# Mutating a nanobody against an NAD-dependent epimerase/dehydratase family protein

Target, from Sphingobacteriaceae (possibly a single domain): MMKQTYAILGGTGHIGSVLSDLLLKANMQVTTIGQNADKQKQWIAKGAHYEIADILDSEKLHSIFRKADRIFILNPPADP

Starting nanobody: EVQLLESGGGLVQPGGSLRLSCAASGRTSSIYSIGWFRQAPGKGREFVATILLGIDFTYYGDSVKGRFTISRDNSKNTAYLQMNSLRAEDTAVYYCAANVSELAEILRPDGYNYWGQGTQVTVSS

Predicted complex (target, then binder):
Amino acid sequence: MMKQTYAILGGTGHIGSVLSDLLLKANMQVTTIGQNADKQKQWIAKGAHYEIADILDSEKLHSIFRKADRIFILNPPADP
Amino acid sequence: EVQLLESGGGLVQPGGSLRLSCAASGRTSSIYSIGWFRQAPGKGREFVATILLGIDFTYYGDSVKGRFTISRDNSKNTAYLQMNSLRAEDTAVYYCAANVSELAEILRPDGYNYWGQGTQVTVSS
């Protein structure tokens, strides 16, 4: 199996959705992670797995991330 | 530019503890995350831990979860790796790395823009 699994925290935002779309077009397994349940249906229709998770829920994020070959995070801004 | 300097490595007995430091200088306000990697002789660089500085989100490699803790100084220029319950297989050169991009790949060295020179950790009786 040559197909890689990607987990993308913030994958429904502007930059994250572009990456997610490109990976889906490349026939990769994509899990997008966000807090907005309203986006779940559209991502599933594109062939992605969608997980709803709070960025501060470390255990839930860890359980999602350990299944992935590669992990991308849209970083929050650095402290002032 | 960002410069990173590791410290705190050394020789320790199995079961012991060490605390590594990663001091950042230069354009430190551009740093989004700091990660730790390690390289044992004859092996590639292995992901150890990462911290996102804005929200203190942490993530650990399976081999170290529960034993190692990544944290940072309130001054925001130093990250730490507290290593407990050390084992012989933890012997490696430990590198800290910094990401200055909004989009970070956390598990692979390619996701980090700046690197320290490394500090040796040796776990031996």

The site centered on the target's strand from Arg70 to Leu74 and the loop after it. The nanobody's CDR3 paired with this stretch through backbone hydrogen bonds, while CDR2 covered a neighboring patch including target Ile55, Leu61 and Phe65. Numbering is sequential along each chain, with no antibody scheme. All structures and mutation effects came from computational prediction, not measurement.

## The Asn75 loop and the hydrophobic patches

With Y32F in place in CDR1, the binder matched the starting design in predicted binding. Tyr32 had rested against target Asn75, Pro76 and Pro77, while Phe32 touched Ile73 and Asn75. The hydroxyl seemed dispensable, and Tyr32 stayed.

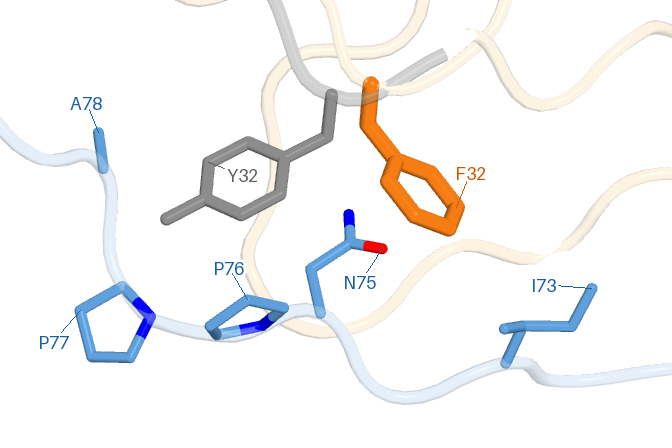
Y32F near target Ile73 and Asn75 to Ala78, with the old side chain gray, the new one orange and target residues blue. These views use one predicted model apiece and draw its polar contacts as dashes; the discussion ignores those that don't recur across predictions.

The next mutant combined I55V in CDR2 with E102R in CDR3, and modelled binding rose. Binder Val55 kept touching target Ile55 but lost Leu56. Arg102 preserved the backbone pairing with target Asn75, added hydrogen bonds to it and reached Pro77, as a long, hydrogen-donating side chain can. Neither mutation was tested alone, so the credit could not be divided. This became the running best.

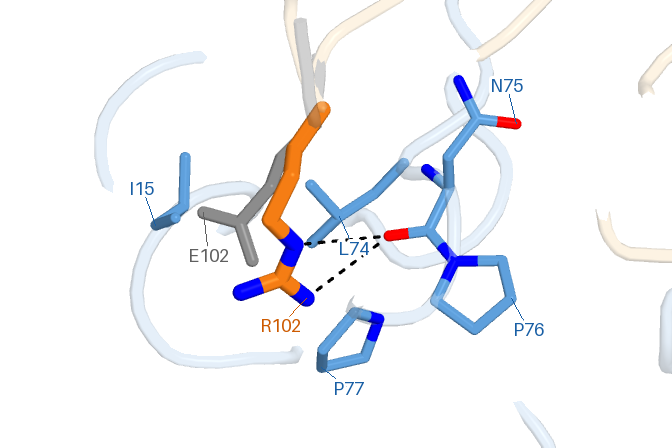
E102R beside target Leu74, Asn75, Pro76 and Pro77.

The predicted effect of Y59G with L103I, judged against the running best, was a reduction. In CDR2, Tyr59 had covered target His62, Phe65 and Ile71, and glycine made no lasting contact. In CDR3, Ile103 traded target Leu19 and Phe72 for Ile15 and Leu74. Losing the aromatic ring was a plausible cause, but either mutation could have hurt.

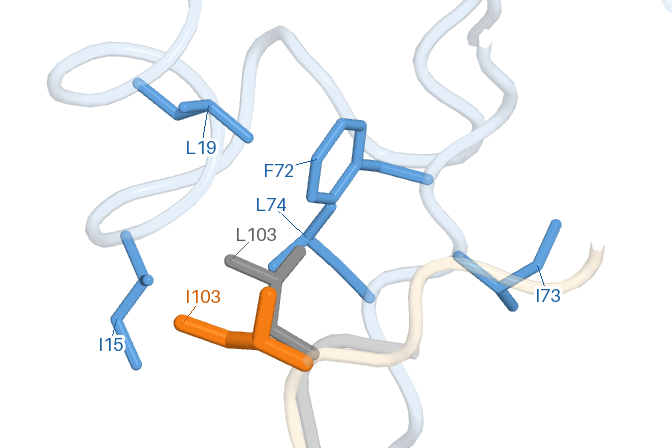
L103I among target Ile15, Leu19, Phe72 and Leu74.

## CDR3 along the target strand

Binding-wise, the R108D mutant was predicted to be impaired. Binder Arg108 had lain against target Arg70 despite their shared positive charge, and Asp108 formed a salt bridge with it. That looked like better chemistry, so the contacts did not explain the loss.

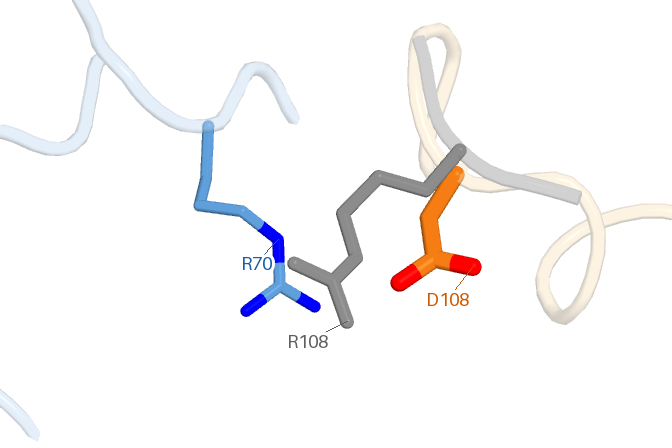
R108D next to target Arg70.

With L103D in place, the binder underperformed the running best in the model. Leu103 had nestled against target Leu19 and Phe72, whereas Asp103 touched Leu74 and hydrogen-bonded to the Asn75 backbone. Binder Arg102 also lost some of its original bonds to Asn75, though it gained another. A short, charged side chain probably suited this greasy surface poorly.

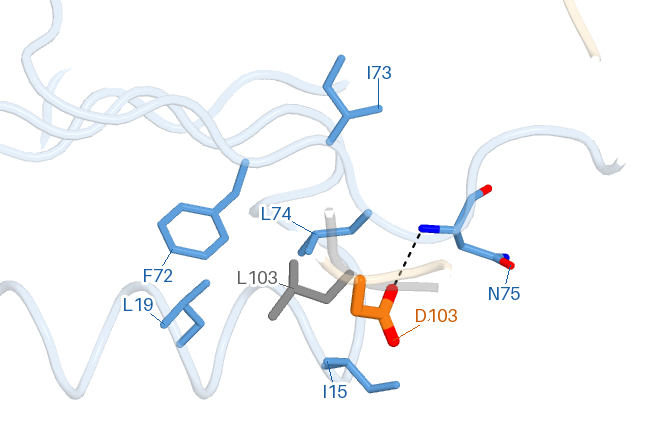
L103D with target Leu19, Phe72, Leu74 and Asn75.

When R108F was tried, computed binding dropped. Phe108 lay against target Arg70 without arginine's charge repulsion, but binder Glu105 lost its salt bridge to Arg70, which may have contributed.

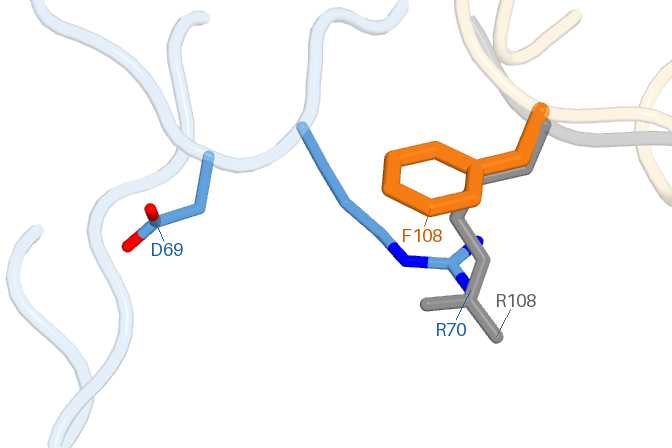
R108F beside target Asp69 and Arg70.

The modelled effect of R108T was a reduction. Thr108 hydrogen-bonded to target Arg70, while binder Arg102 lost a bond to target Asn75 and its contact with Pro77. Acidic, aromatic and small polar replacements had all fallen short, with no shared lost contact to explain why. Arg108 stayed.

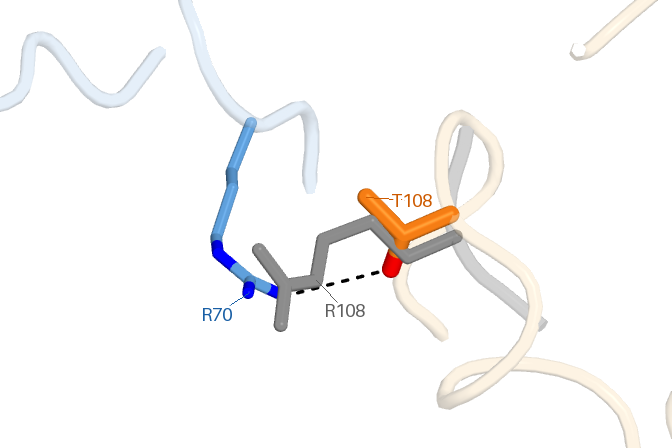
R108T next to target Arg70.

The mutant carrying R102L and L103Q was severely impaired in predicted binding, and the model could not place it reliably. Leucine lacked the hydrogen-bonding side chain that Arg102 had offered at target Asn75, and glutamine was more polar than the Leu103 that had faced Leu19 and Phe72. Either could have been responsible.

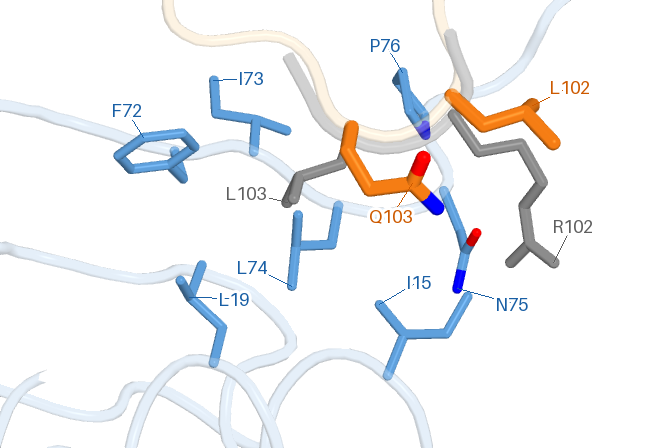
R102L and L103Q with target Leu19, Phe72, Leu74, Asn75 and Pro76.

## The CDR2 patch and the adjoining strand

With F57N in place, the binder fell far below the running best in predicted binding. Phe57 had spanned target Ile55, Leu61, Phe65 and Ile73. Asn57 instead touched target Leu56 and hydrogen-bonded to Ser58 and the Ile55 backbone. Those polar bonds apparently could not replace a ring covering hydrophobic surface.

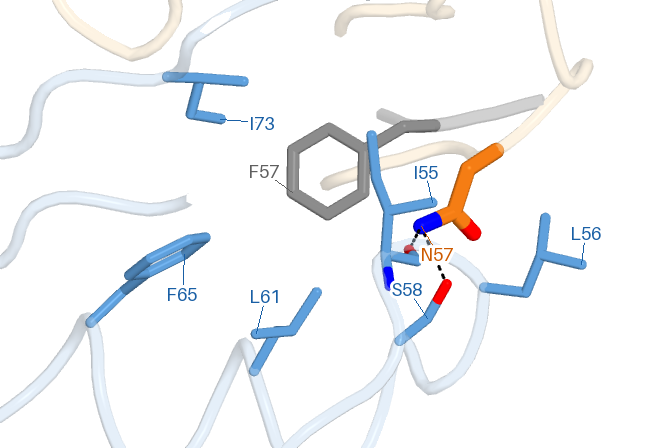
F57N among target Ile55, Leu56, Ser58, Leu61, Phe65 and Ile73.

When A104L was tried in CDR3, modelled binding rose. Ala104 had met target Ile73 only through backbone hydrogen bonding. Leu104 kept that pairing and added side-chain contact with Ile73, probably burying more nonpolar surface. Although binder Arg102 gave up a bond to target Asn75, this became the running best.

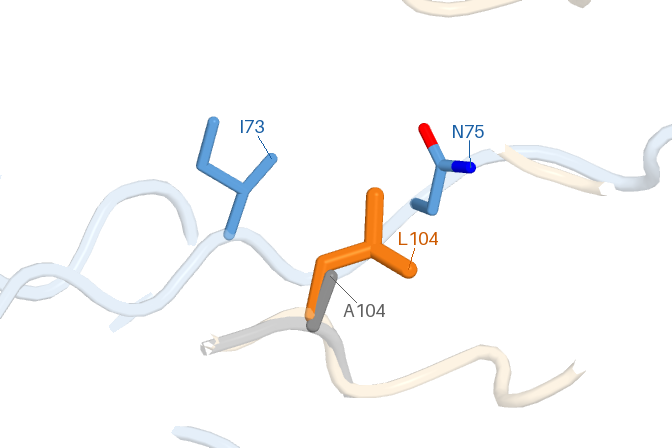
A104L beside target Ile73 and Asn75.

The computed effect of D56R in CDR2 was an improvement. Binder Asp56 had only grazed target Leu56, and Arg56 had no persistent partner, so the benefit may have been indirect. Binder Val55 regained target Leu56, binder Thr58 made a backbone hydrogen bond to target His62, and the nanobody's framework Arg72 formed a salt bridge with target Asp79. The mutation joined the running best.

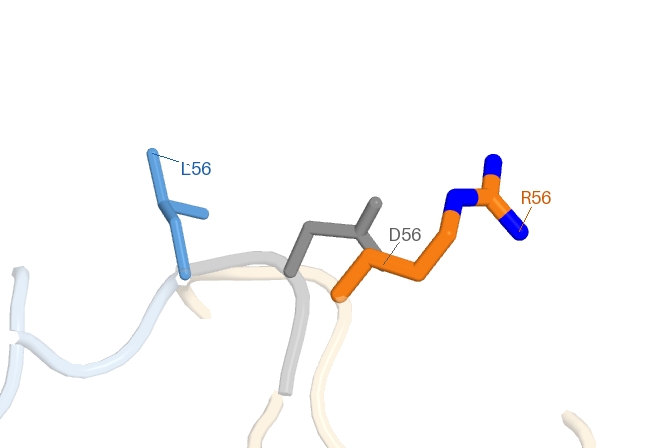
D56R near target Leu56.

## CDR1 and CDR3 around the strand and loop

On this background, the Y32F mutant was essentially unchanged in predicted binding. Tyr32 had touched target Pro76, and Phe32 touched Pro76 and Ala78. Either ring seemed adequate, and tyrosine was retained.

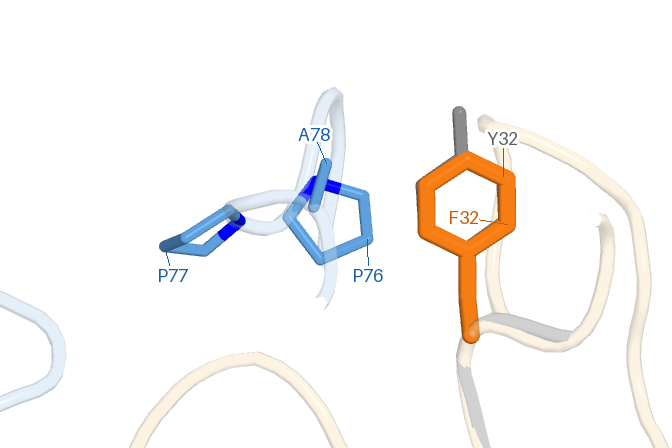
Y32F beside target Pro76, Pro77 and Ala78.

With E105L in place, the binder was predicted to underperform the running best by a wide margin, and no dependable bound structure emerged. Glu105 had formed a salt bridge with target Arg70 while lying against Phe72. Leucine could offer nonpolar contact but no charge, suggesting that the salt bridge helped anchor CDR3.

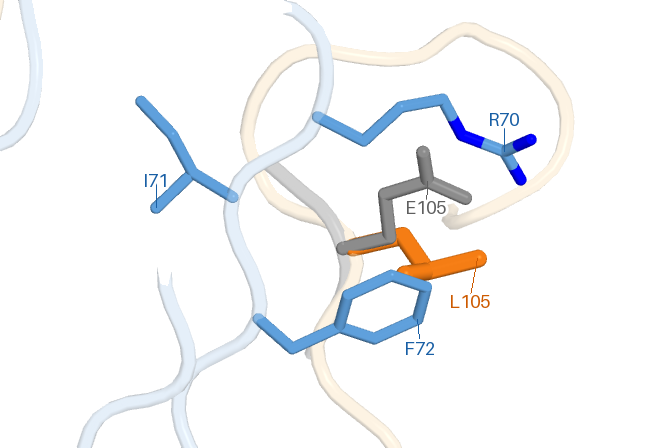
E105L overlaid on the earlier design's pose, with target Arg70, Ile71 and Phe72.

When L103Y was tried, modelled binding held steady. Leu103 now touched target Phe72 and Leu74, and Tyr103 shifted to Ile15 and Leu74. Unlike aspartate, tyrosine offered a broad nonpolar face, which may explain why it was tolerated. Leucine stayed.

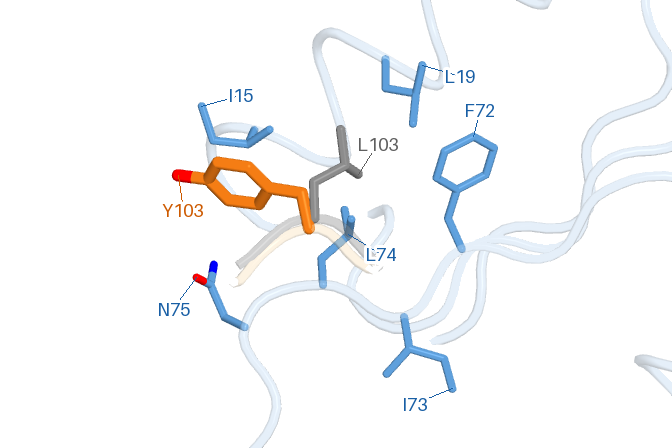
L103Y among target Ile15, Leu19, Phe72 and Leu74.

The predicted effect of N99S in CDR3 was neutral. Neither side chain made sustained contact with the target, and Asn99 was kept.

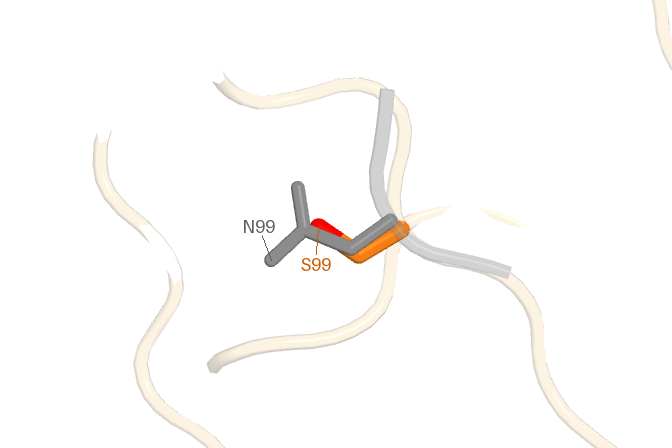
N99S, with no target residue close enough to be drawn.

The mutant combining Y32F and N99S was about level with the running best in computed binding. Phe32 extended the ring's contact from target Pro76 to Pro77 and Ala78, while Ser99 remained out of contact. The extra contacts brought no clear gain, and neither mutation was adopted.

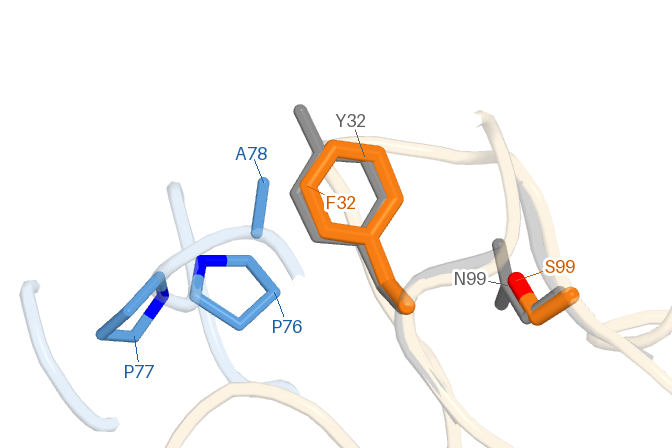
Y32F and N99S, with target Pro76, Pro77 and Ala78.

## The whole interface

The best design overall carried I55V, D56R, E102R and A104L. It was predicted to bind far better than the starting nanobody, with a confidently modelled interface.

Final nanobody: EVQLLESGGGLVQPGGSLRLSCAASGRTSSIYSIGWFRQAPGKGREFVATILLGVRFTYYGDSVKGRFTISRDNSKNTAYLQMNSLRAEDTAVYYCAANVSRLLEILRPDGYNYWGQGTQVTVSS

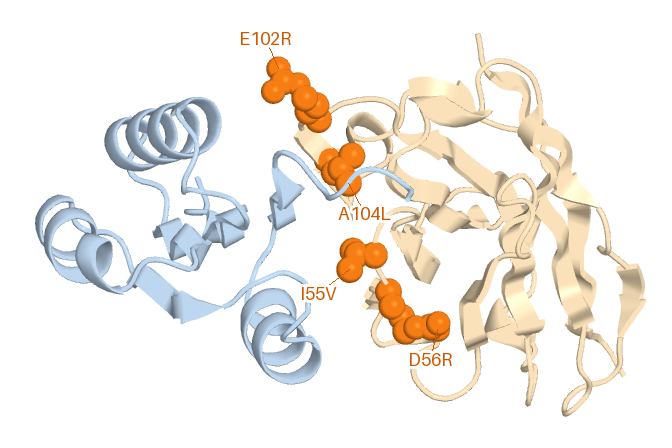
The final complex, with the target pale blue, the binder pale orange and the side chains that differ from the start as orange spheres.

The predictions favored a CDR3 whose backbone at positions 102, 104 and 106 paired with target Asn75, Ile73 and Ile71. Along it, they favored leucine or tyrosine at 103 for the hydrophobic surface around target Leu74, leucine at 104 against Ile73, and glutamate at 105 opposite Arg70. Arg108 beat every replacement tried, despite the neighboring like charge.

In CDR2, the predictions favored Phe57 over target Leu61 and Phe65, with Arg56 apparently helping indirectly. Binder Val55, Tyr59 and Arg102 belonged to the best design but were only tested in paired mutations, while the swaps at 32 and 99 made little difference. The changes to avoid were short polar or charged side chains at 57 and 103, loss of the acid at 105, and replacing Arg108 merely because its charge looked unfavorable.